The target is Complex I intermediate-associated protein 30 (CIA30) from Flavobacteriaceae.

Target sequence: MKTIIDFTSSTDSKEWHTITDAVMGGVSKSNFEVTINNLAIFNGHVSLDNNGGFAMVKHSTSLHCKNYTTICITLKGDGKAYQFRIKENSETKHWFIAPFSTNGEWQTIEIKLSNMYAMFRGNKVDIPNFSAENINEIAFLIGNKTAEDFKLELKSIALK

Starting binder: GEEKIANEIVEEVVKKMGDNLRKTFKTFKKEGKRYIFTVALFVKEFDDEVDKLVEELGRKLLKEIKNLKLTVIVFLADPEDRADFVELEFENN

Predicted structure:
Amino acid sequence: MKTIIDFTSSTDSKEWHTITDAVMGGVSKSNFEVTINNLAIFNGHVSLDNNGGFAMVKHSTSLHCKNYTTICITLKGDGKAYQFRIKENSETKHWFIAPFSTNGEWQTIEIKLSNMYAMFRGNKVDIPNFSAENINEIAFLIGNKTAEDFKLELKSIALK
Amino acid sequence: GEEKIANEIVEEVVKKMGDNLRKTFKTFKKEGKRYIFTVALFVKEFDDEVDKLVEELGRKLLKEIKNLKLTVIVFLADPEDRADFVELEFENN
Repeated sequence: MKTIIDFTSSTDSKEWHTITDAVMGGVSKSNFEVTINNLAIFNGHVSLDNNGGFAMVKHSTSLHCKNYTTICITLKGDGKAYQFRIKENSETKHWFIAPFSTNGEWQTIEIKLSNMYAMFRGNKVDIPNFSAENINEIAFLIGNKTAEDFKLELKSIALK
Repeated sequence: GEEKIANEIVEEVVKKMGDNLRKTFKTFKKEGKRYIFTVALFVKEFDDEVDKLVEELGRKLLKEIKNLKLTVIVFLADPEDRADFVELEFENN
């Protein structure tokens, strides 16, 4: 297992950018910060107003994943569902997606890279699942088609 | 300035999408010496023509505006599909 992000360095803490449905006129709110205890907090409020309904945070990174099968994320959610998303690079148009549930407790989730899929119109598209050797963008998204407050705490991301 | 050039290029390219294009949102700002431009496009269908035009938009904007970070996000017009978007980033300098 190789830890790739544990929020102990400035590199881990930089280049996290929140994206909300504000890009389309929505009014959802989102915040991302790294605490002095080396925890990242992704929190806010999803609103369905103005045809919105999501909040996302994305991070530019440089991961060589050829010899690994699995992403391990140590996190604490709030009982809500989220998505983990990856791209080979910023020029890749489709996010590859793994949904996950949370339970209010610290947990380590395991996401098999080859199970990550592209989605369009709420359905899996006819594109092969993720198979690239590099991951240069990662993201977390919440969009459960309901208005809700959310909080997701992140401790580490590793390859296995 | 650069914003007017950027808006003219967006209008030139996206009109080729015809009635497939339902709405466009744009934000343009300067952070230090860098320009940040985000274009959100709402299309009835995401097809090969939309894909080609998004690439053309990136190419033209990066040619005409230096120190630019461009994000193009393509949403489907149906609100039920709001989390189902594609996104491309283009950057020069």

Every structure and outcome here is a computed prediction, not a measurement.

## Phe46 to Glu

The binder's loop residue Phe46 rests against the target's Lys93 and Phe120. What happens if it becomes glutamate?

Result: Predicted affinity rises sharply, and this variant becomes the incumbent, the design on which further substitutions are made. Glu46 still touches Phe120 and forms a salt bridge with Lys93. The charge may help, but removing a bulky ring from this partly polar site may matter more.

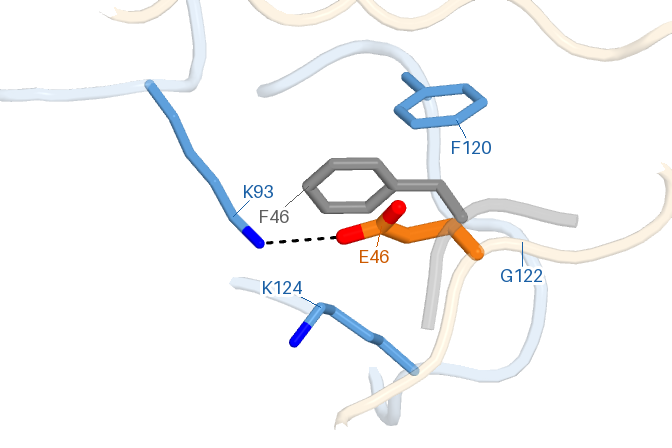
Phe46 to Glu near target Lys93 and Phe120, with the old side chain gray, the new one orange and target residues blue. These views use one predicted model apiece and draw its polar contacts as dashes; a bond that most other predictions lack is treated as absent in the text.

## Glu89 to Lys

In binder strand 4, Glu89 pairs with target Lys58 and bonds backbone to backbone with Ser90, but lies near the like-charged Glu137. How does lysine fare?

Result: The variant underperforms badly in silico and is dropped. It has no reliable bound structure, so repulsion from Lys58 is only a possible contributor.

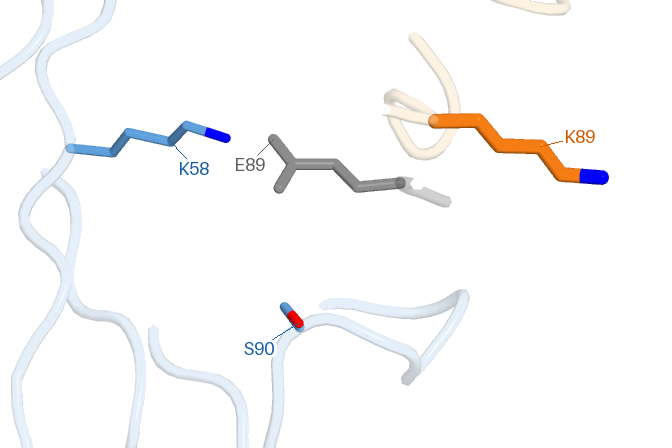
Glu89 to Lys, with target Lys58 and Ser90.

## Glu87 to Ala

On the same strand, Glu87 makes a salt bridge to target Lys58 and a hydrogen bond to Trp95, while its backbone bonds to Lys87 and Lys93. What does trimming it to alanine do?

Result: The predicted effect is strongly negative, so Glu87 stays. The binder can no longer be placed with confidence. Alanine can make backbone bonds too, which suggests that the carboxylate is the important loss.

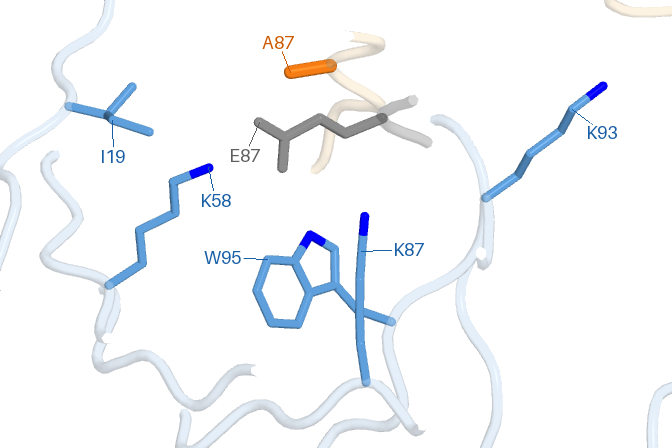
Glu87 to Ala among target Lys58, Lys87, Lys93 and Trp95.

## Ala83 to Tyr

Ala83, in a binder loop, touches target Leu141 and hydrogen-bonds through its backbone to Arg85. What follows from tyrosine here?

Result: Predicted affinity falls steeply, and the incumbent stands. No dependable complex emerges, perhaps because the large ring disturbs how the loop sits.

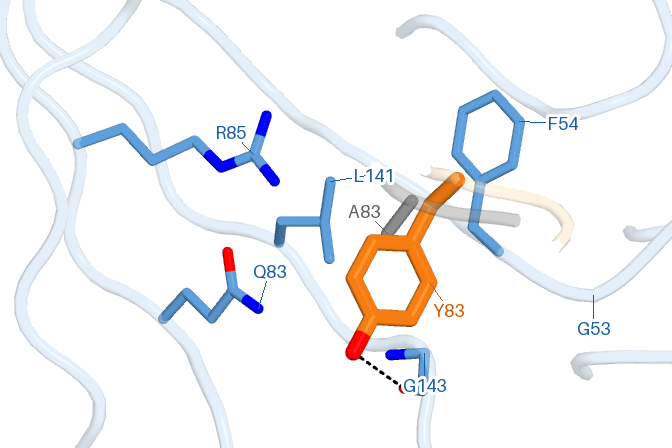
Ala83 to Tyr beside target Phe54, Arg85 and Leu141.

## Ile73 to Tyr

Ile73, in binder strand 3, lies against target Val23. What does tyrosine do in this setting?

Result: The variant outperforms the incumbent in silico and replaces it. Tyr73 keeps the Val23 contact, and binder Ala40 now meets target Met24, although contacts with target Met56 and His94 lapse. The broad ring may cover this hydrophobic patch better.

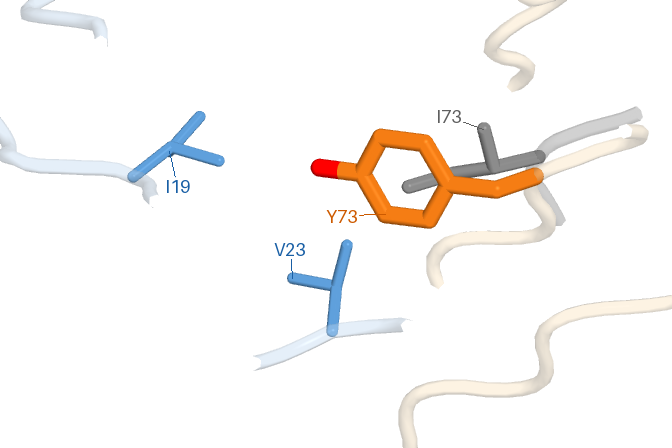
Ile73 to Tyr, with target Ile19 and Val23.

## Leu76 to Trp

Further along strand 3, Leu76 contacts target Arg121. How does the larger tryptophan compare?

Result: Predicted affinity is about the same, and leucine stays. Trp76 reaches both Phe120 and Arg121 of the target, and binder Glu45 gains a salt bridge to Arg121 as binder Asp84 loses touch with it. Extra contacts need not add up to a gain.

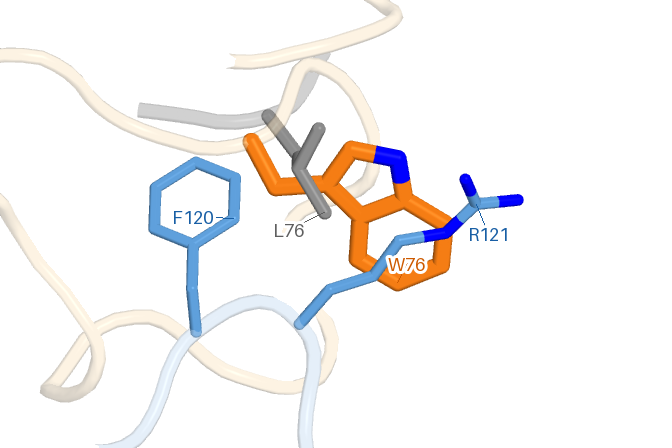
Leu76 to Trp beside target Phe120 and Arg121.

## Val86 to Trp

Val86, in binder strand 4, nestles against target Lys93 and Phe120. What if tryptophan goes here instead?

Result: The substitution is predicted to impair binding severely and is discarded. The binder's placement becomes uncertain. Small, β-branched valine may support the strand's shape and fit in a way tryptophan cannot.

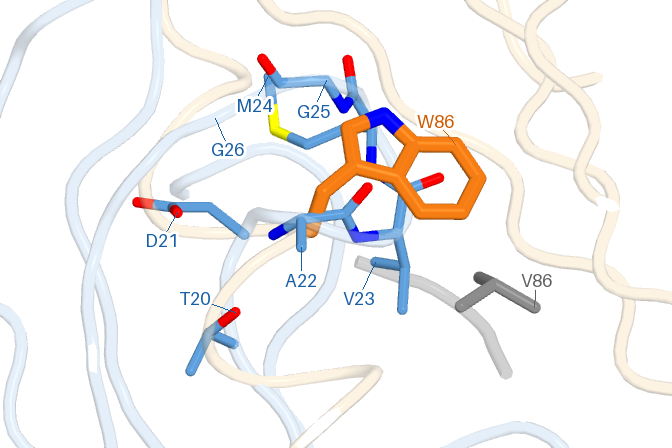
Val86 to Trp, overlaid on the incumbent's pose, with target Thr20 through Gly26.

## Phe42 to Leu

Phe42, in binder strand 2, leans on target Met24. What comes of exchanging it for leucine?

Result: Predicted affinity is higher, and Leu42 joins Glu46 and Tyr73 in the incumbent. It still touches Met24, and binder Phe75 gains contact with target Val23, while binder Phe25 loses it and some packing on target Arg121 disappears. A smaller hydrophobic side chain may let its neighbours settle better.

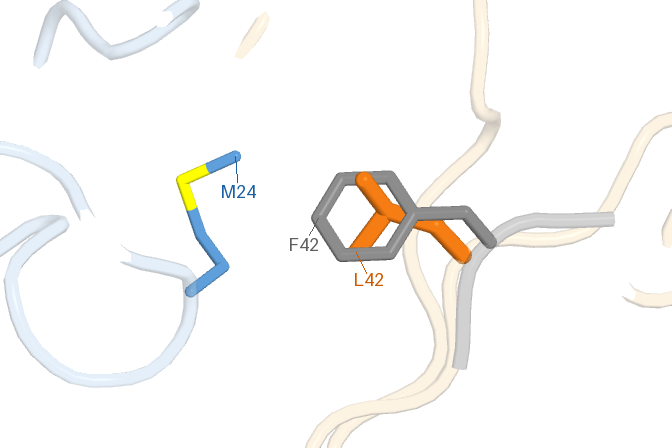
Phe42 to Leu next to target Met24.

## Ala83 to Tyr, with Leu42

Binder Ala83 still touches target Leu141 and bonds to Arg85. How does tyrosine fare in the present incumbent?

Result: Predicted affinity is lower, and alanine remains. This time the ring can be located, against target Gly53, Phe54, Gly143 and Lys145. Tyr83 bonds to Gly53's backbone and keeps the Arg85 bond, but binder Glu80 and Asp81 lose their hold on Lys145, suggesting that the ring displaces its own loop.

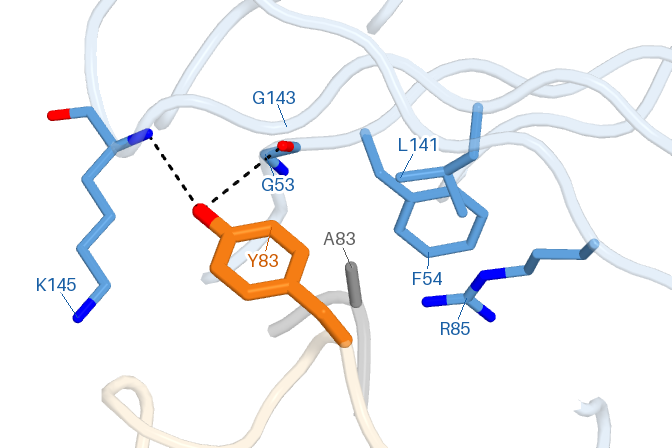
Ala83 to Tyr among target Gly53, Phe54, Gly143 and Lys145.

## Val86 to Leu

Binder Val86 now touches just Lys93 on the target. What difference does leucine, one carbon larger, make?

Result: Predicted affinity falls a long way, with no trustworthy bound arrangement, and valine is kept. As with tryptophan, added bulk or lost β-branching is a plausible cause.

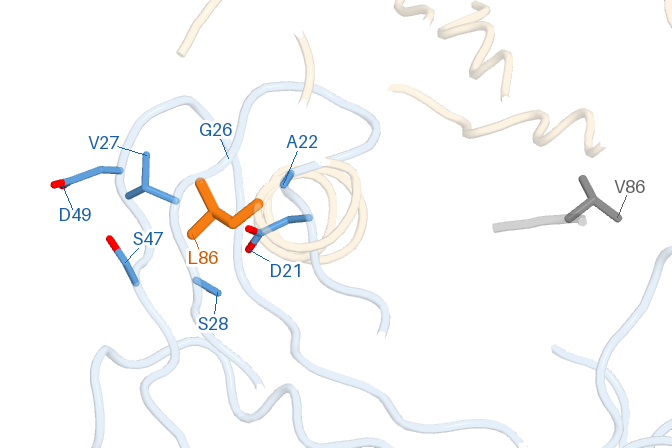
Val86 to Leu, overlaid on the incumbent's pose, with target Asp21, Ala22, Gly26 and Val27.

## Phe25 to His

Phe25, in binder strand 1, covers target Met24 and Gly25. How does the more polar ring of histidine compare?

Result: The predicted effect is neutral, so Phe25 stays. His25 keeps both contacts, adds target Val23 and hydrogen-bonds to the backbone of Ala22. The new bond may only repay the cost of taking a polar group out of water.

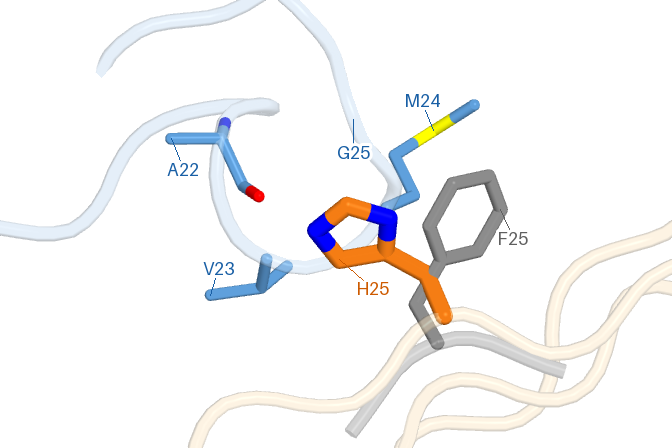
Phe25 to His alongside target Ala22 through Gly25.

## Glu46 to Asn

Binder Glu46 holds a salt bridge to target Lys93. What happens with uncharged asparagine?

Result: The variant roughly ties in silico, and the incumbent stands. Asn46 gives up the bridge but hydrogen-bonds to target Arg121 and, through its backbone, Asn123. Either these bonds compensate or the bridge contributes little.

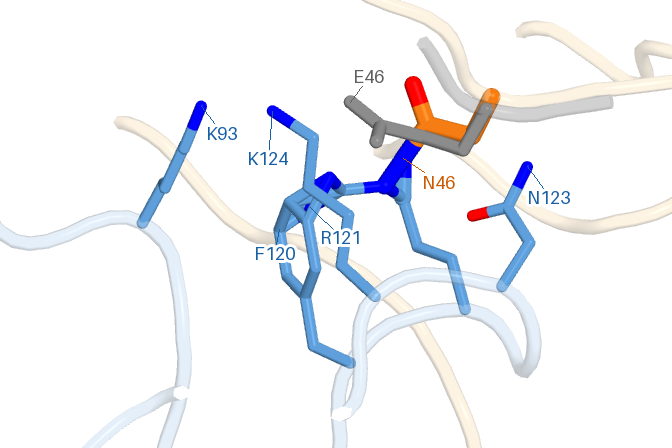
Glu46 to Asn near target Lys93, Arg121 and Asn123.

## Arg82 to Tyr

The binder's loop residue Arg82 lies along target Met24, Gly52 and Phe54, hydrogen-bonding to both the backbone and side chain of Asn51. What does tyrosine change?

Result: Predicted affinity is much lower, and arginine is retained. Tyr82 touches Met24, Asn51 and Gly52, but the hydrogen bonds and the Phe54 contact are gone. A rigid ring probably cannot imitate arginine's flexible stem and polar tip.

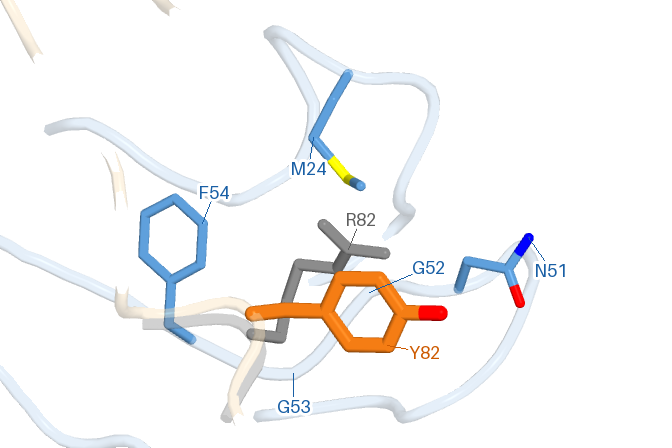
Arg82 to Tyr, with target Met24, Asn51, Gly52 and Phe54.

## Glu89 to Lys, with Leu42 and Tyr73

Binder Glu89 still pairs with target Lys58, bonds to Ser90 and sits near Glu137. What does reversing its charge do now?

Result: Predicted affinity hardly moves, and Glu89 stays. Lys89 loses the backbone bond to Ser90 and bridges to Glu137 while lying near Lys58, apparently exchanging one attraction and repulsion for another. The contacts do not explain why the same substitution is so costly in the earlier design.

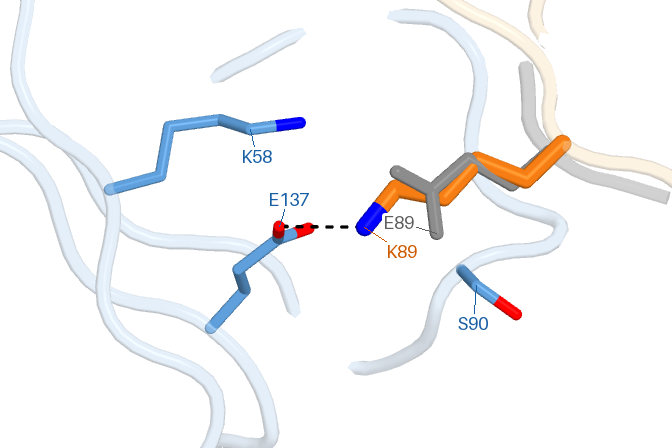
Glu89 to Lys among target Lys58, Ser90 and Glu137.

## Arg82 to Leu

Binder Arg82 combines contact with target Met24, Gly52 and Phe54 with bonds to Asn51. How does leucine perform there?

Result: It underperforms in silico and is set aside. Leu82 preserves all three packing contacts, which points to the missing Asn51 hydrogen bonds as the cost.

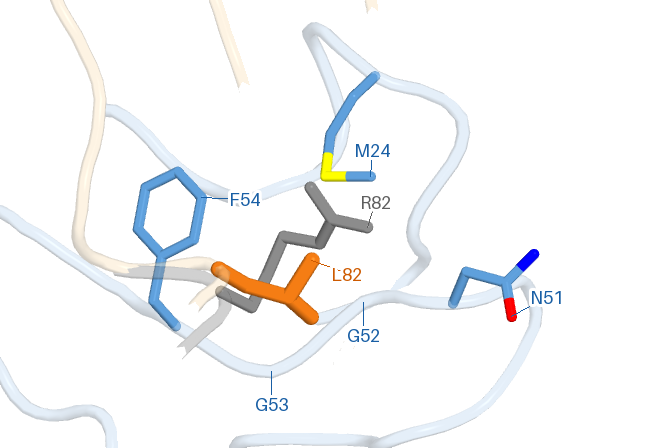
Arg82 to Leu beside target Met24, Asn51, Gly52 and Phe54.

## Asp84 to Gly

In the same binder loop, Asp84 rests on target Met119 and Phe120. What if it becomes glycine?

Result: The predicted effect is negative, and Asp84 remains. Gly84 only grazes target Arg121. Lost packing and a floppier loop could both contribute.

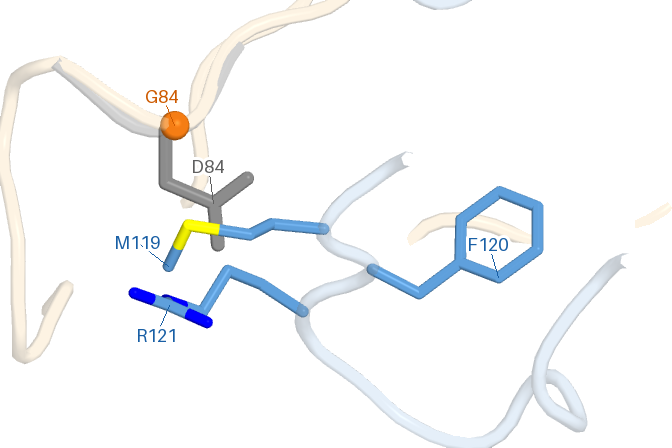
Asp84 to Gly near target Met119, Phe120 and Arg121.

## Phe85 to Arg

Next in the loop, Phe85 meets the target's Phe54 and Trp95. What does arginine do in its place?

Result: It is predicted to impair binding greatly and is not kept. No convincing bound structure is found. A charge is probably ill suited to this aromatic site, especially with the target's own Arg85 nearby.

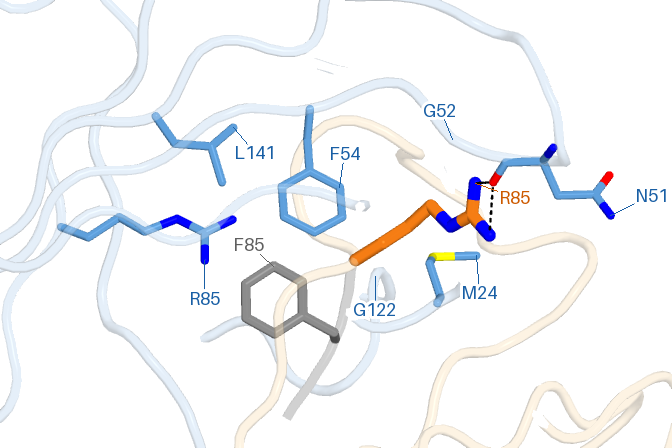
Phe85 to Arg, with target Phe54, Arg85 and Leu141.

## Glu46 to Val

What if binder Glu46, the salt-bridge partner of target Lys93, becomes nonpolar valine?

Result: Predicted affinity is essentially unchanged, and Glu46 stays. Val46 touches target Phe120 instead. Since glutamate, asparagine and valine fare alike, the original gain probably owes more to removing phenylalanine than to adding charge.

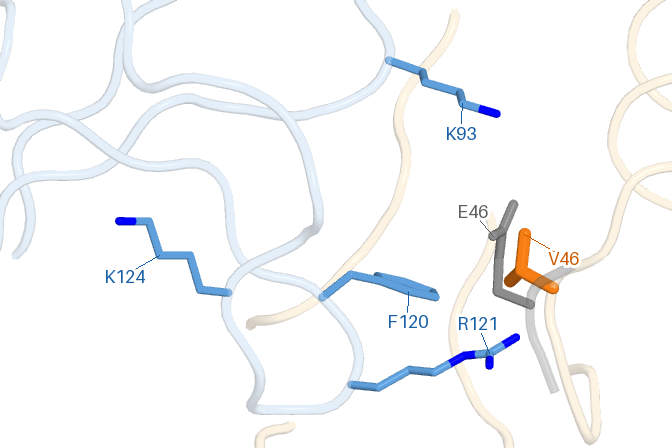
Glu46 to Val near target Lys93 and Phe120.

## What the target favors

The best design carries Phe42 to Leu, Phe46 to Glu and Ile73 to Tyr. It far outperforms the start in silico, with a confidently predicted interface.

Final binder: GEEKIANEIVEEVVKKMGDNLRKTFKTFKKEGKRYIFTVALLVKEEDDEVDKLVEELGRKLLKEIKNLKLTVYVFLADPEDRADFVELEFENN

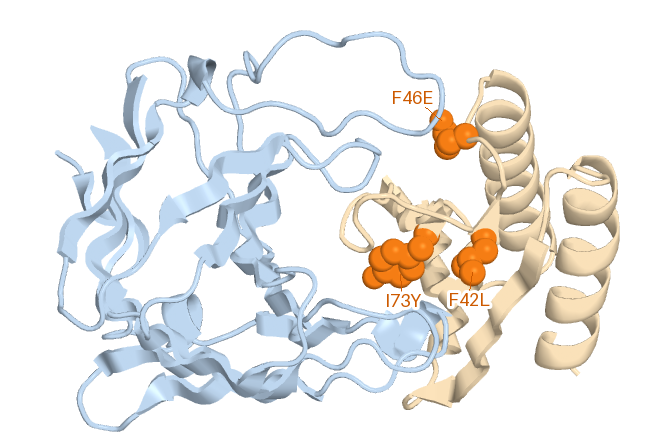
The final complex, with the target pale blue, the binder pale orange and side chains that differ from the start as orange spheres.

The predictions favor a closely fitted loop and strand at binder positions 82 to 87. They prefer arginine at 82 to bond with target Asn51, small alanine at 83, aspartate over glycine at 84, and an aromatic ring at 85 against target Phe54 and Trp95. Compact valine suits 86, and glutamate at 87 engages target Lys58, Lys87 and Trp95.

Over the target's hydrophobic Val23 and Met24, tyrosine is favored at binder position 73 and leucine at 42. Position 46 accepts several side chains smaller than phenylalanine, while 25 and 76 tolerate the alternatives tried without gain. At 89, glutamate is the safer choice because lysine's effect depends on the rest of the design.

The predictions argue against added bulk at 83 or 86, a positive charge at 85, and removing the polar tips of binder Arg82 and Glu87.